# Mutating a nanobody against bacterial cytidine deaminase

A lysine stands out at this site on bacterial cytidine deaminase, offering both a positive charge and a long hydrocarbon stem from a beta strand. The rest of the site includes a turn rich in serine and threonine and the N-terminal helix.

Target sequence: MTSAELIKSGQERLIESATQAINSAYAPYSQFKVGAAVLTSTGEIFAGCNVENASYGLSMCAERNAIANAIIGSAQDTITIKAIAVANSHNVSCSPCGACRQVIWEFGQNAQVIFRGNQGWQTSTIKDLLPEGFSL

Starting nanobody: QVQLQESGGGLVQAGGSLRLSCAASGTIDSMSLTGWYRQAPGKQREWVAGIYVDGETYYADFVKGRFTISRDNAKNTVFLQMNSLKPEDTAVYYCNRRSPNQPVSDAPWGKGTQVTVSS

The two are predicted to dock like this:
């Protein structure tokens, strides 16, 4: 089996989990539902969805919620993100916002990021999306 | 779906080293994870270390720095190099290969390999 065939199969599983999470989103203000799924260092997948607030600064992106679920659900004290997929209800081009890129960076500077691009699903790395990520 | 064979266990004095092997056959998913687990008598099986097919490695906090997970160039065998062994490392060690979010109950386990560390 080629590397390209192997990559497709694994991405499809993570994308499917992110897509299923869309159904749980709370997005009455934008009508734009987002789902995310995180693959951890221990091989587990945790999903999250966006949760909007009337005060838009309090809205929670799907990526943050997926990572929070991974922290709660992981058997390990510390999690590392191997990969994260982000899907939306309109199947349009949408990459993670800058704040979510920094949150992903915190838990995995080598994380793969899978999102909807102009030509379909696109895979990048968090380093490419946030080349000078903040670290203390 | 995937068959796994653990080997390399044995009896060793505290401070010694062992190298465990996990030979795998079957289909490899692009995001599959080969992991080492251990189970001491009367305890639950616990994760020790993992390696993804792309070579990226992860370790449980309690063994980081003492154990190294790796795989050969043929990509069919995964190793766990165990250094500075302690009596509390005594356990049956199992390897497991999982596709992303595949339940442990759906993944086959081998017989394991006994590691015994004497004081």
């Amino acid at each position: 089996m080629t590397s390209a065939e192997l990559i497709k199969s694994g991405q499809e599983r993570l994308i499917e989990s992110a897509t299923q999470a869309i159904n749980s989103a709370y997005a009455p203000y934008s009508q734009f539902k987002v789902g995310a799924a995180v693959l951890t260092s221990t091989g587990e997948i945790f999903a999250g969805c966006n949760v909007e607030n009337a005060s838009y600064g309090l809205s929670m992106c799907a990526e943050r919620n997926a990572i929070a679920n991974a922290i709660i659900g992981s058997a390990q004290d510390t999690i590392t993100i191997k990969a994260i997929a982000v899907a939306n209800s309109h199947n349009v081009s949408c990459s993670p916002c800058g704040a979510c890129r920094q949150v992903i960076w915190e838990f995995g500077q080598n994380a793969q990021v899978i999102f909807r691009g102009n030509q379909g699903w696109q895979t990048s790395t968090i380093k490419d999306l946030l080349p000078e990520g903040f670290s203390l | 779906q995937v068959q796994l064979q653990e080997s390399g266990g044995g009896l060793v004095q505290a401070g010694g080293s062992l190298r465990l092997s996990c030979a795998a056959s079957g289909t490899i998913d692009s995001m599959s994870l080969t992991g080492w687990y251990r189970q001491a008598p009367g305890k639950q099986r616990e994760w020790v270390a993992g390696i993804y097919v792309d070579g990226e490695t992860y370790y449980a906090d309690f063994v980081k720095g003492r154990f190294t997970i790796s795989r050969d160039n043929a990509k069919n065998t995964v190793f766990l190099q165990m250094n500075s062994l302690k009596p509390e490392d005594t356990a049956v060690y199992y390897c497991n290969r999982r596709s992303p979010n595949q339940p442990v109950s759906d993944a086959p386990w081998g017989k394991g390999t006994q590691v015994t560390v004497s004081s």

Nothing here is measured: the complexes are computer models, and each effect on binding is estimated from the modelled interface. Numbering runs sequentially along each chain, without an antibody scheme.

Initially, the nanobody's CDR1 lies against the target's helix, while its CDR3 reaches target Gly43 and Ile45. In CDR2, Asp54 and Glu56 form salt bridges with the target's lysine, Lys82, and Tyr52 and Tyr58 pack nearby. Each trial is compared with the parent sequence, meaning the best design so far.

## Trial 1: serine 30 to aspartate

With serine 30 to aspartate, predicted binding goes up. In CDR1, Ser30 packs on target Leu6 and Ile7 and hydrogen-bonds to their backbone and that of Gly10. Asp30 keeps only the Gly10 bond, and binder Ile28 loses Leu6, so the contacts don't explain the gain. Asp30 joins the parent sequence.

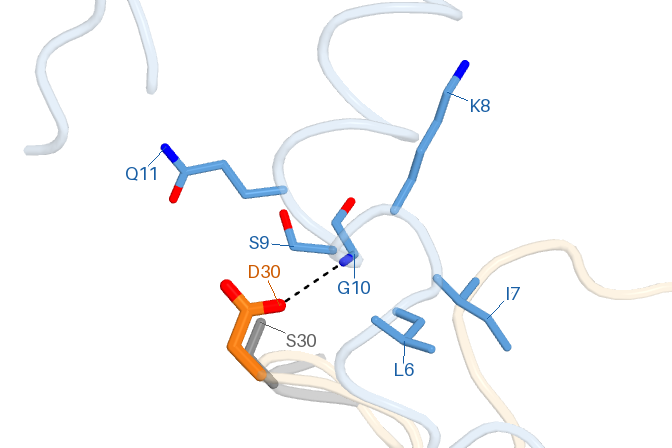
Serine 30 to aspartate beside target Leu6, Ile7 and Gly10, with the old side chain gray, the new one orange and target residues blue. In every panel, a dashed line is a polar contact in that particular model; only those that persist from model to model count as bonds in the text.

## Trial 2: serine 99 to tyrosine

Following serine 99 to tyrosine, the nanobody is predicted to bind more tightly. Ser99, in CDR3, only grazes target Arg13, whereas the larger tyrosine packs against both Arg13 and Met1. Aromatic rings suit such long side chains, which may explain the gain.

Elsewhere, binder Arg98 gains a salt bridge to target Glu44. Binder Asp29 loses its bridge to Arg13, and Tyr52 and Glu56 lose hydrogen bonds to target Gly43 and Asn110, respectively. Tyr99 is carried forward.

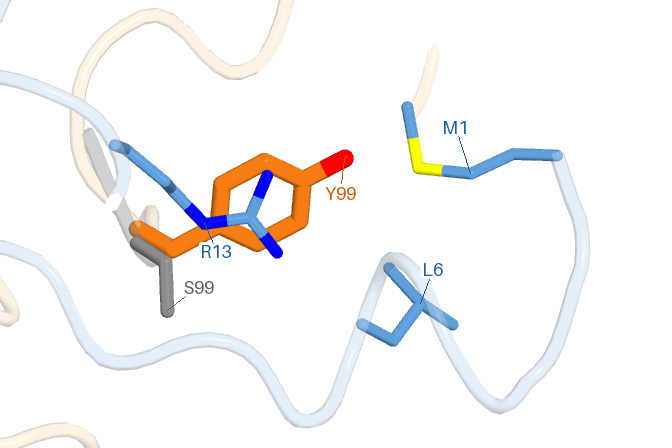
Serine 99 to tyrosine with target Met1, Leu6 and Arg13.

## Trial 3: tyrosine 58 to aspartate

Tyrosine 58 to aspartate is a probable large impairment to predicted binding. The CDR2 tyrosine packs on target Ser41, Thr80 and Lys82, and with aspartate the model cannot place the nanobody reliably. A negative charge near a lysine sounds attractive, but it apparently cannot replace the ring's broad surface. Tyr58 stays.

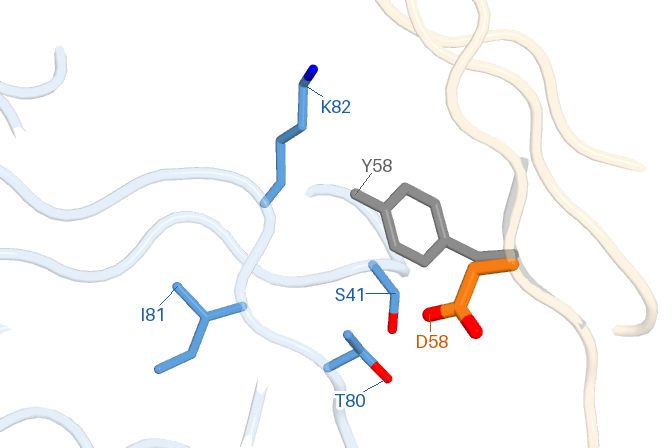
Tyrosine 58 to aspartate, overlaid on the parent's pose near target Ser41, Thr80 and Lys82.

## Trial 4: aspartate 30 to serine

What happens with aspartate 30 to serine is that predicted binding goes down. Asp30 hydrogen-bonds to the backbone of target Gly10, while the restored serine finds no lasting contact. Binder Asp61 also ends up near target Asp77, a potentially repulsive pairing. Either could contribute, and the result agrees with the first trial. Asp30 stays.

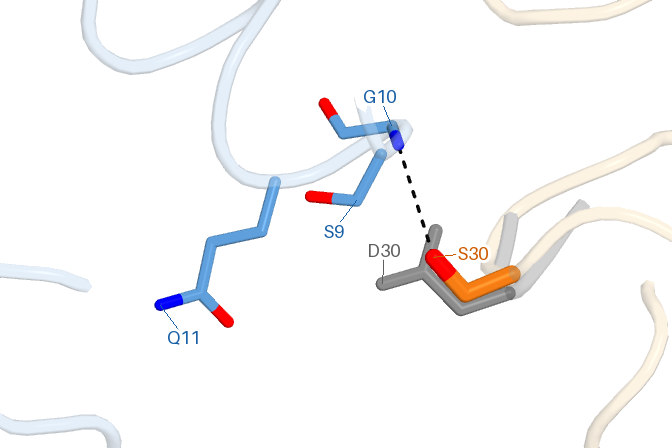
Aspartate 30 to serine beside target Ser9, Gly10 and Gln11.

## Trial 5: leucine 33 to serine and arginine 98 to asparagine

After leucine 33 to serine and arginine 98 to asparagine, the nanobody is expected to bind far less tightly. In the parent, CDR1's Leu33 packs on target Thr42, while CDR3's Arg98 bonds to the Thr42 backbone and pairs with Glu44. The variant has no dependable pose. Shorter, uncharged side chains may leave this turn unsupported, but neither mutation can be blamed individually. Both are dropped.

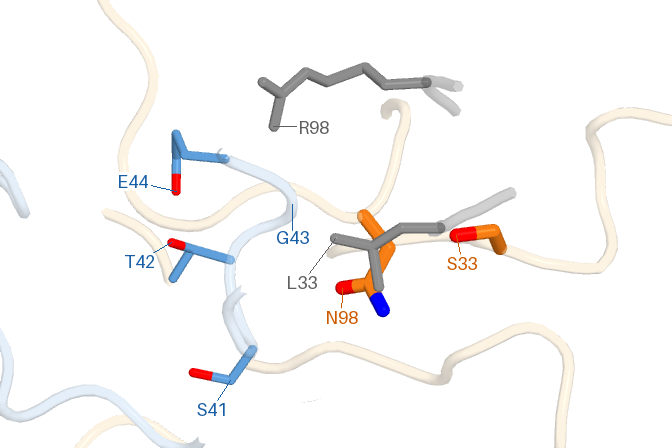
Leucine 33 to serine and arginine 98 to asparagine, overlaid on the parent's pose near target Thr42 and Glu44.

## Trial 6: tyrosine 52 to threonine and proline 100 to glycine

For tyrosine 52 to threonine with proline 100 to glycine, the prediction is a major impairment. Binder Tyr52 packs on target Leu39, Ser41 and Lys82 and hydrogen-bonds to the Thr40 backbone. Pro100, in CDR3, rests on target Gly10 and Leu39. No convincing complex emerges after the change. Threonine lacks tyrosine's reach and glycine can loosen a loop, so either could be responsible. The parent sequence stands.

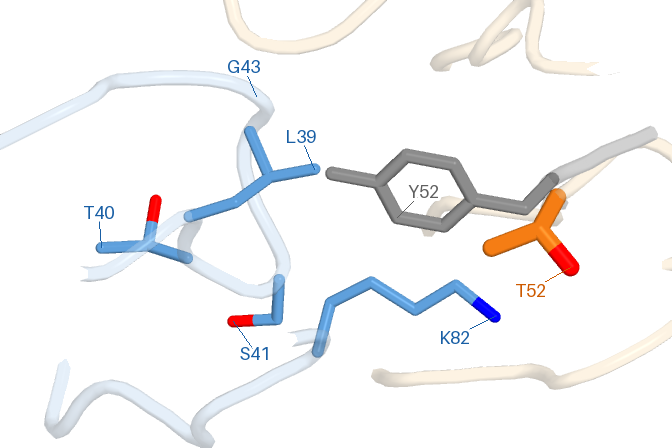
Tyrosine 52 to threonine, overlaid on the parent's pose near target Leu39, Thr40, Ser41 and Lys82.

## Trial 7: serine 32 to phenylalanine and glutamate 56 to aspartate

With serine 32 to phenylalanine and glutamate 56 to aspartate, computed binding goes up. Ser32 in CDR1 has no consistent partner, but phenylalanine packs on target Leu6 and Gly10. Glycine's lack of a side chain plausibly leaves room for a ring against the helix. Glu56 only brushes target Lys82 and Asn110, whereas the shorter aspartate packs on Lys82 and forms a salt bridge with it.

The pose also shifts. Binder Val53 meets target Ser3 and Leu6, and Tyr52 regains its Gly43 backbone bond. Binder Asp30 loses Gly10, and Met31 loses Gly10 and Gln11. The credit cannot be divided, and both mutations enter the parent sequence.

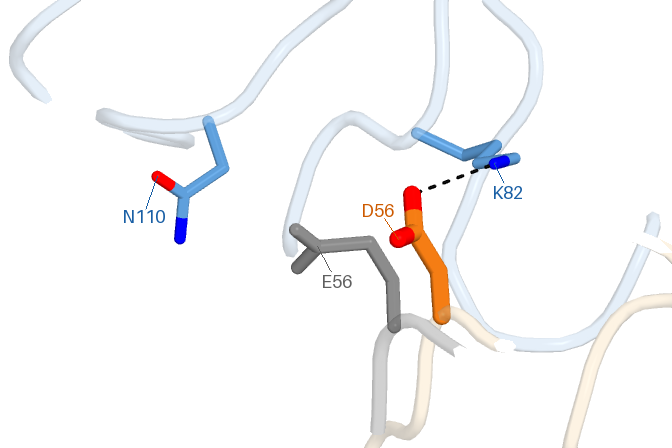
Glutamate 56 to aspartate with target Lys82 and Asn110.

## Trial 8: aspartate 56 to lysine

Following aspartate 56 to lysine, the nanobody is predicted to bind much more weakly. Asp56 pairs with target Lys82, and with lysine there the placement becomes uncertain. The likely reason is that reversing the charge trades attraction for repulsion, in a region that accepts both glutamate and aspartate. Asp56 stays.

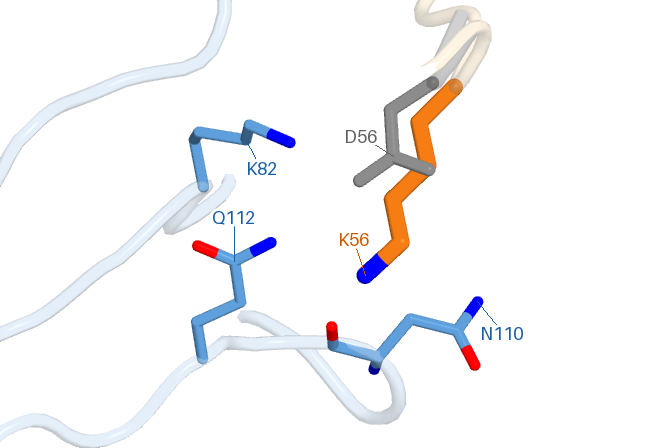
Aspartate 56 to lysine, overlaid on the parent's pose near target Lys82, Asn110 and Gln112.

## Trial 9: tyrosine 58 to arginine

Tyrosine 58 to arginine probably impairs binding severely, according to the model. The parent's ring covers target Ser41, Thr80 and Lys82, while the arginine variant yields no trustworthy pose. Repulsion from Lys82 may contribute, but aspartate fares badly too, so loss of the flat, neutral ring is the better shared explanation. The mutation is dropped.

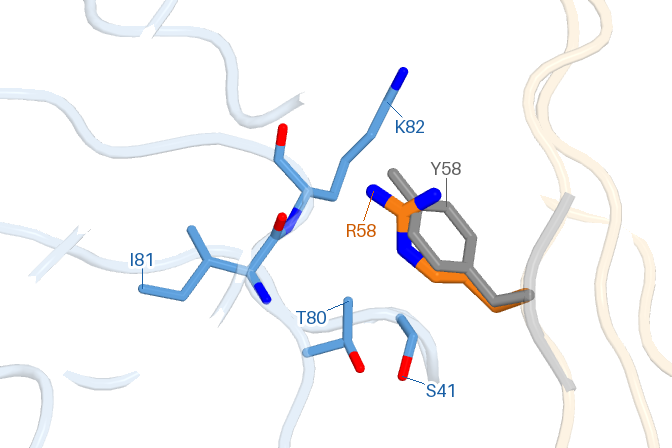
Tyrosine 58 to arginine, overlaid on the parent's pose near target Ser41, Thr80 and Lys82.

## Trial 10: leucine 33 to tyrosine and arginine 98 to histidine

What happens with leucine 33 to tyrosine and arginine 98 to histidine is that predicted binding stays about level. Leu33 now only skims target Ser41, Thr42 and Gly43. Tyrosine packs on that stretch and hydrogen-bonds to the backbone of Ser41 and Thr42. Meanwhile, histidine gives up Arg98's backbone bonds to Thr42 and Gly43, keeping only faint contact with Gly43.

Binder Tyr52 also loses Ser41, Asp54 loses its bond to target Gln112, and Asp56 stops packing on Lys82. The gains and losses may simply cancel, and the parent sequence is kept.

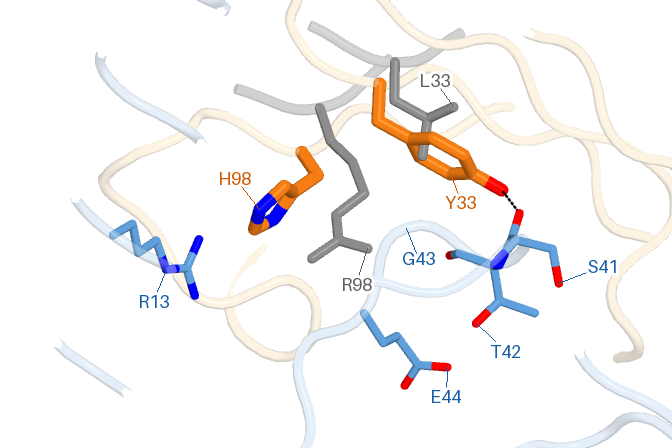
Leucine 33 to tyrosine and arginine 98 to histidine beside target Ser41, Thr42 and Gly43.

## Trial 11: tyrosine 58 to aspartate

After tyrosine 58 to aspartate, this time alongside Phe32 and Asp56, the nanobody is expected to bind far less tightly. Packing on target Ser41, Thr80 and Lys82 again gives way to an unresolved pose. The newer contacts apparently cannot compensate for the missing ring, so Tyr58 remains.

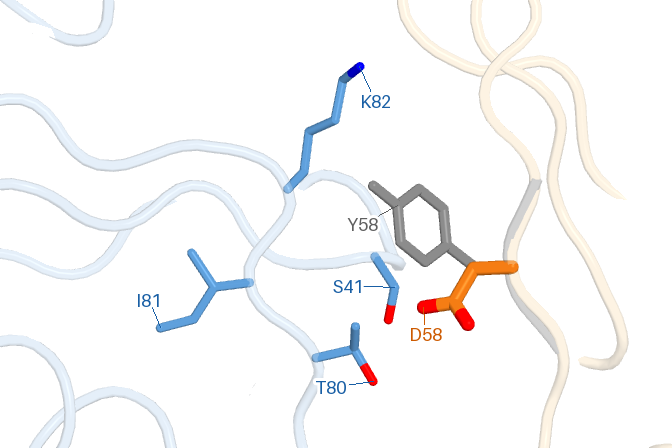
Tyrosine 58 to aspartate, overlaid on the current parent's pose near target Ser41, Thr80 and Lys82.

## Trial 12: aspartate 30 to valine and tyrosine 52 to glutamine

Aspartate 30 to valine with tyrosine 52 to glutamine is a probable large setback for modelled binding. Asp30 now hydrogen-bonds to the backbone of target Met1, whereas valine has no stable contact. The nanobody adopts a different pose, in which Gln52 keeps the Gly43 backbone bond but trades Leu39, Thr40, Ser41 and Lys82 for packing and hydrogen bonding with Arg13. The ring may help fix the orientation, although the valine confounds that reading. Neither mutation is kept.

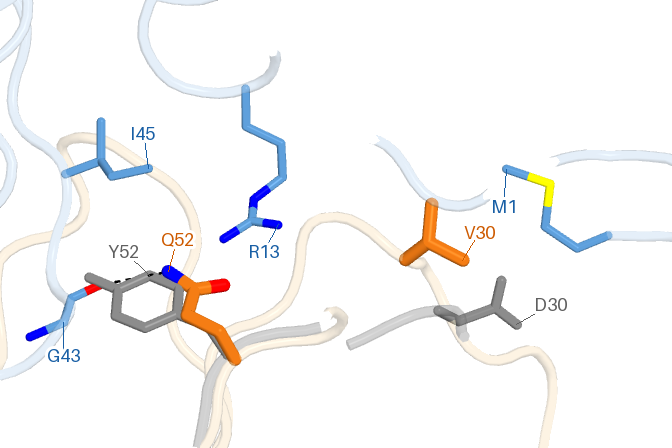
Aspartate 30 to valine and tyrosine 52 to glutamine, with the parent overlaid on the new pose near target Met1, Arg13 and Gly43.

## Trial 13: tyrosine 52 to glutamate

With tyrosine 52 to glutamate, predicted binding drops sharply. Tyr52 packs on target Leu39, Ser41 and Lys82 while bonding to the backbone of Thr40 and Gly43. The glutamate variant cannot be positioned with confidence. This single mutation isolates the position and suggests that it needs aromatic packing with a hydrogen-bonding tip, which a carboxylate cannot supply. Tyr52 stays.

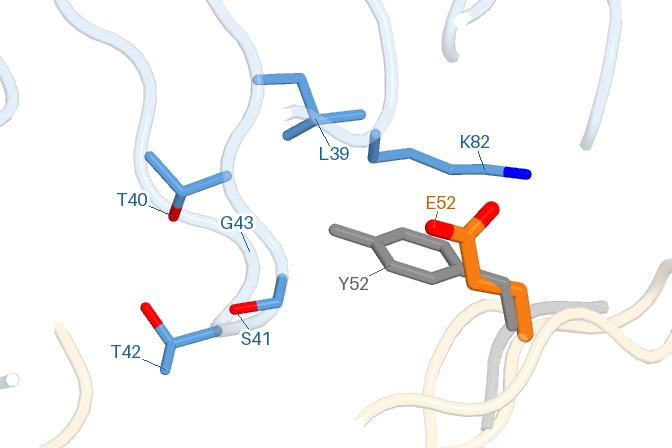
Tyrosine 52 to glutamate, overlaid on the parent's pose near target Leu39, Thr40, Gly43 and Lys82.

## Trial 14: leucine 33 to threonine and tyrosine 58 to glutamate

Following leucine 33 to threonine and tyrosine 58 to glutamate, the nanobody is computed to bind much less tightly. Leu33 lightly touches the target's turn and Tyr58 packs on Ser41, Thr80 and Lys82, but the variant has no credible pose. Losing the ring could be enough, given the other substitutions at 58, though threonine's share is unknown. Both are discarded.

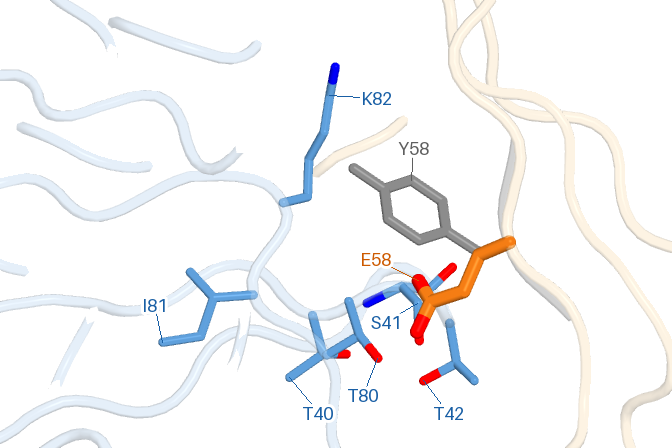
Tyrosine 58 to glutamate, overlaid on the parent's pose near target Ser41, Thr80 and Lys82.

## Trial 15: tyrosine 52 to lysine and aspartate 54 to asparagine

For tyrosine 52 to lysine with aspartate 54 to asparagine, the forecast is a severe loss of binding. Binder Asp54 packs on target Ile7, pairs with Lys82 and hydrogen-bonds to Gln112, while Tyr52 spans Leu39, the turn and Lys82. The variant has no well-defined pose. It removes the ring, adds a positive charge and neutralizes an acid, all beside Lys82, and any of these could hurt. The parent sequence is unchanged.

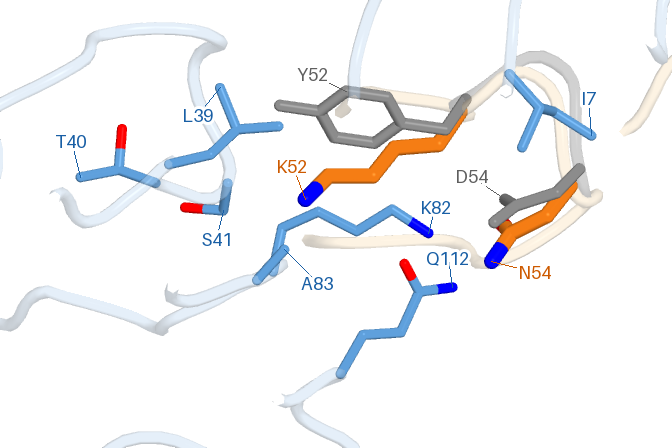
Tyrosine 52 to lysine and aspartate 54 to asparagine, overlaid on the parent's pose near target Ile7, Leu39, Lys82 and Gln112.

## The best design and what the target favors

The best design comes from trial 7 and carries Asp30, Phe32, Asp56 and Tyr99. It is predicted to bind far better than the starting nanobody, with a confidently modelled interface.

Final sequence: QVQLQESGGGLVQAGGSLRLSCAASGTIDDMFLTGWYRQAPGKQREWVAGIYVDGDTYYADFVKGRFTISRDNAKNTVFLQMNSLKPEDTAVYYCNRRYPNQPVSDAPWGKGTQVTVSS

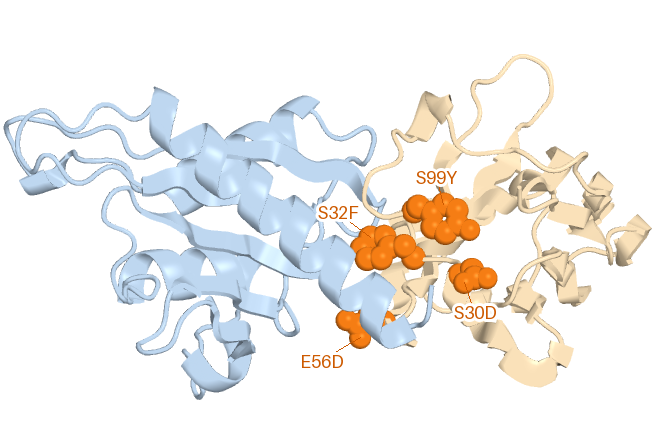
The final complex, with the target pale blue, the nanobody pale orange and side chains that differ from the start as orange spheres.

The predictions favor surrounding target Lys82 with CDR2 residues: tyrosines at 52 and 58 for packing, and acids at 54 and 56 for salt bridges. The evidence is firmest at 52, 56 and 58, each tested alone.

Along the target's helix, the models favor nonpolar packing from binder Phe32, Val53 and Pro100, although none is isolated by a trial. Aspartate is preferred to serine at 30. Tyrosine at 99 helps when introduced, but has no clear contact in the final pose.

At the target's turn, framework Trp47 packs on Ser41 and Thr42, and Arg98 bonds to the Thr42 and Gly43 backbone. Tyrosine at 33 paired with histidine at 98 is a comparable alternative.

The predictions argue against shrinking 33 and 98 together, putting a positive charge at 56, or trading either CDR2 tyrosine for a charged side chain, even an acid that looks like a natural partner for Lys82.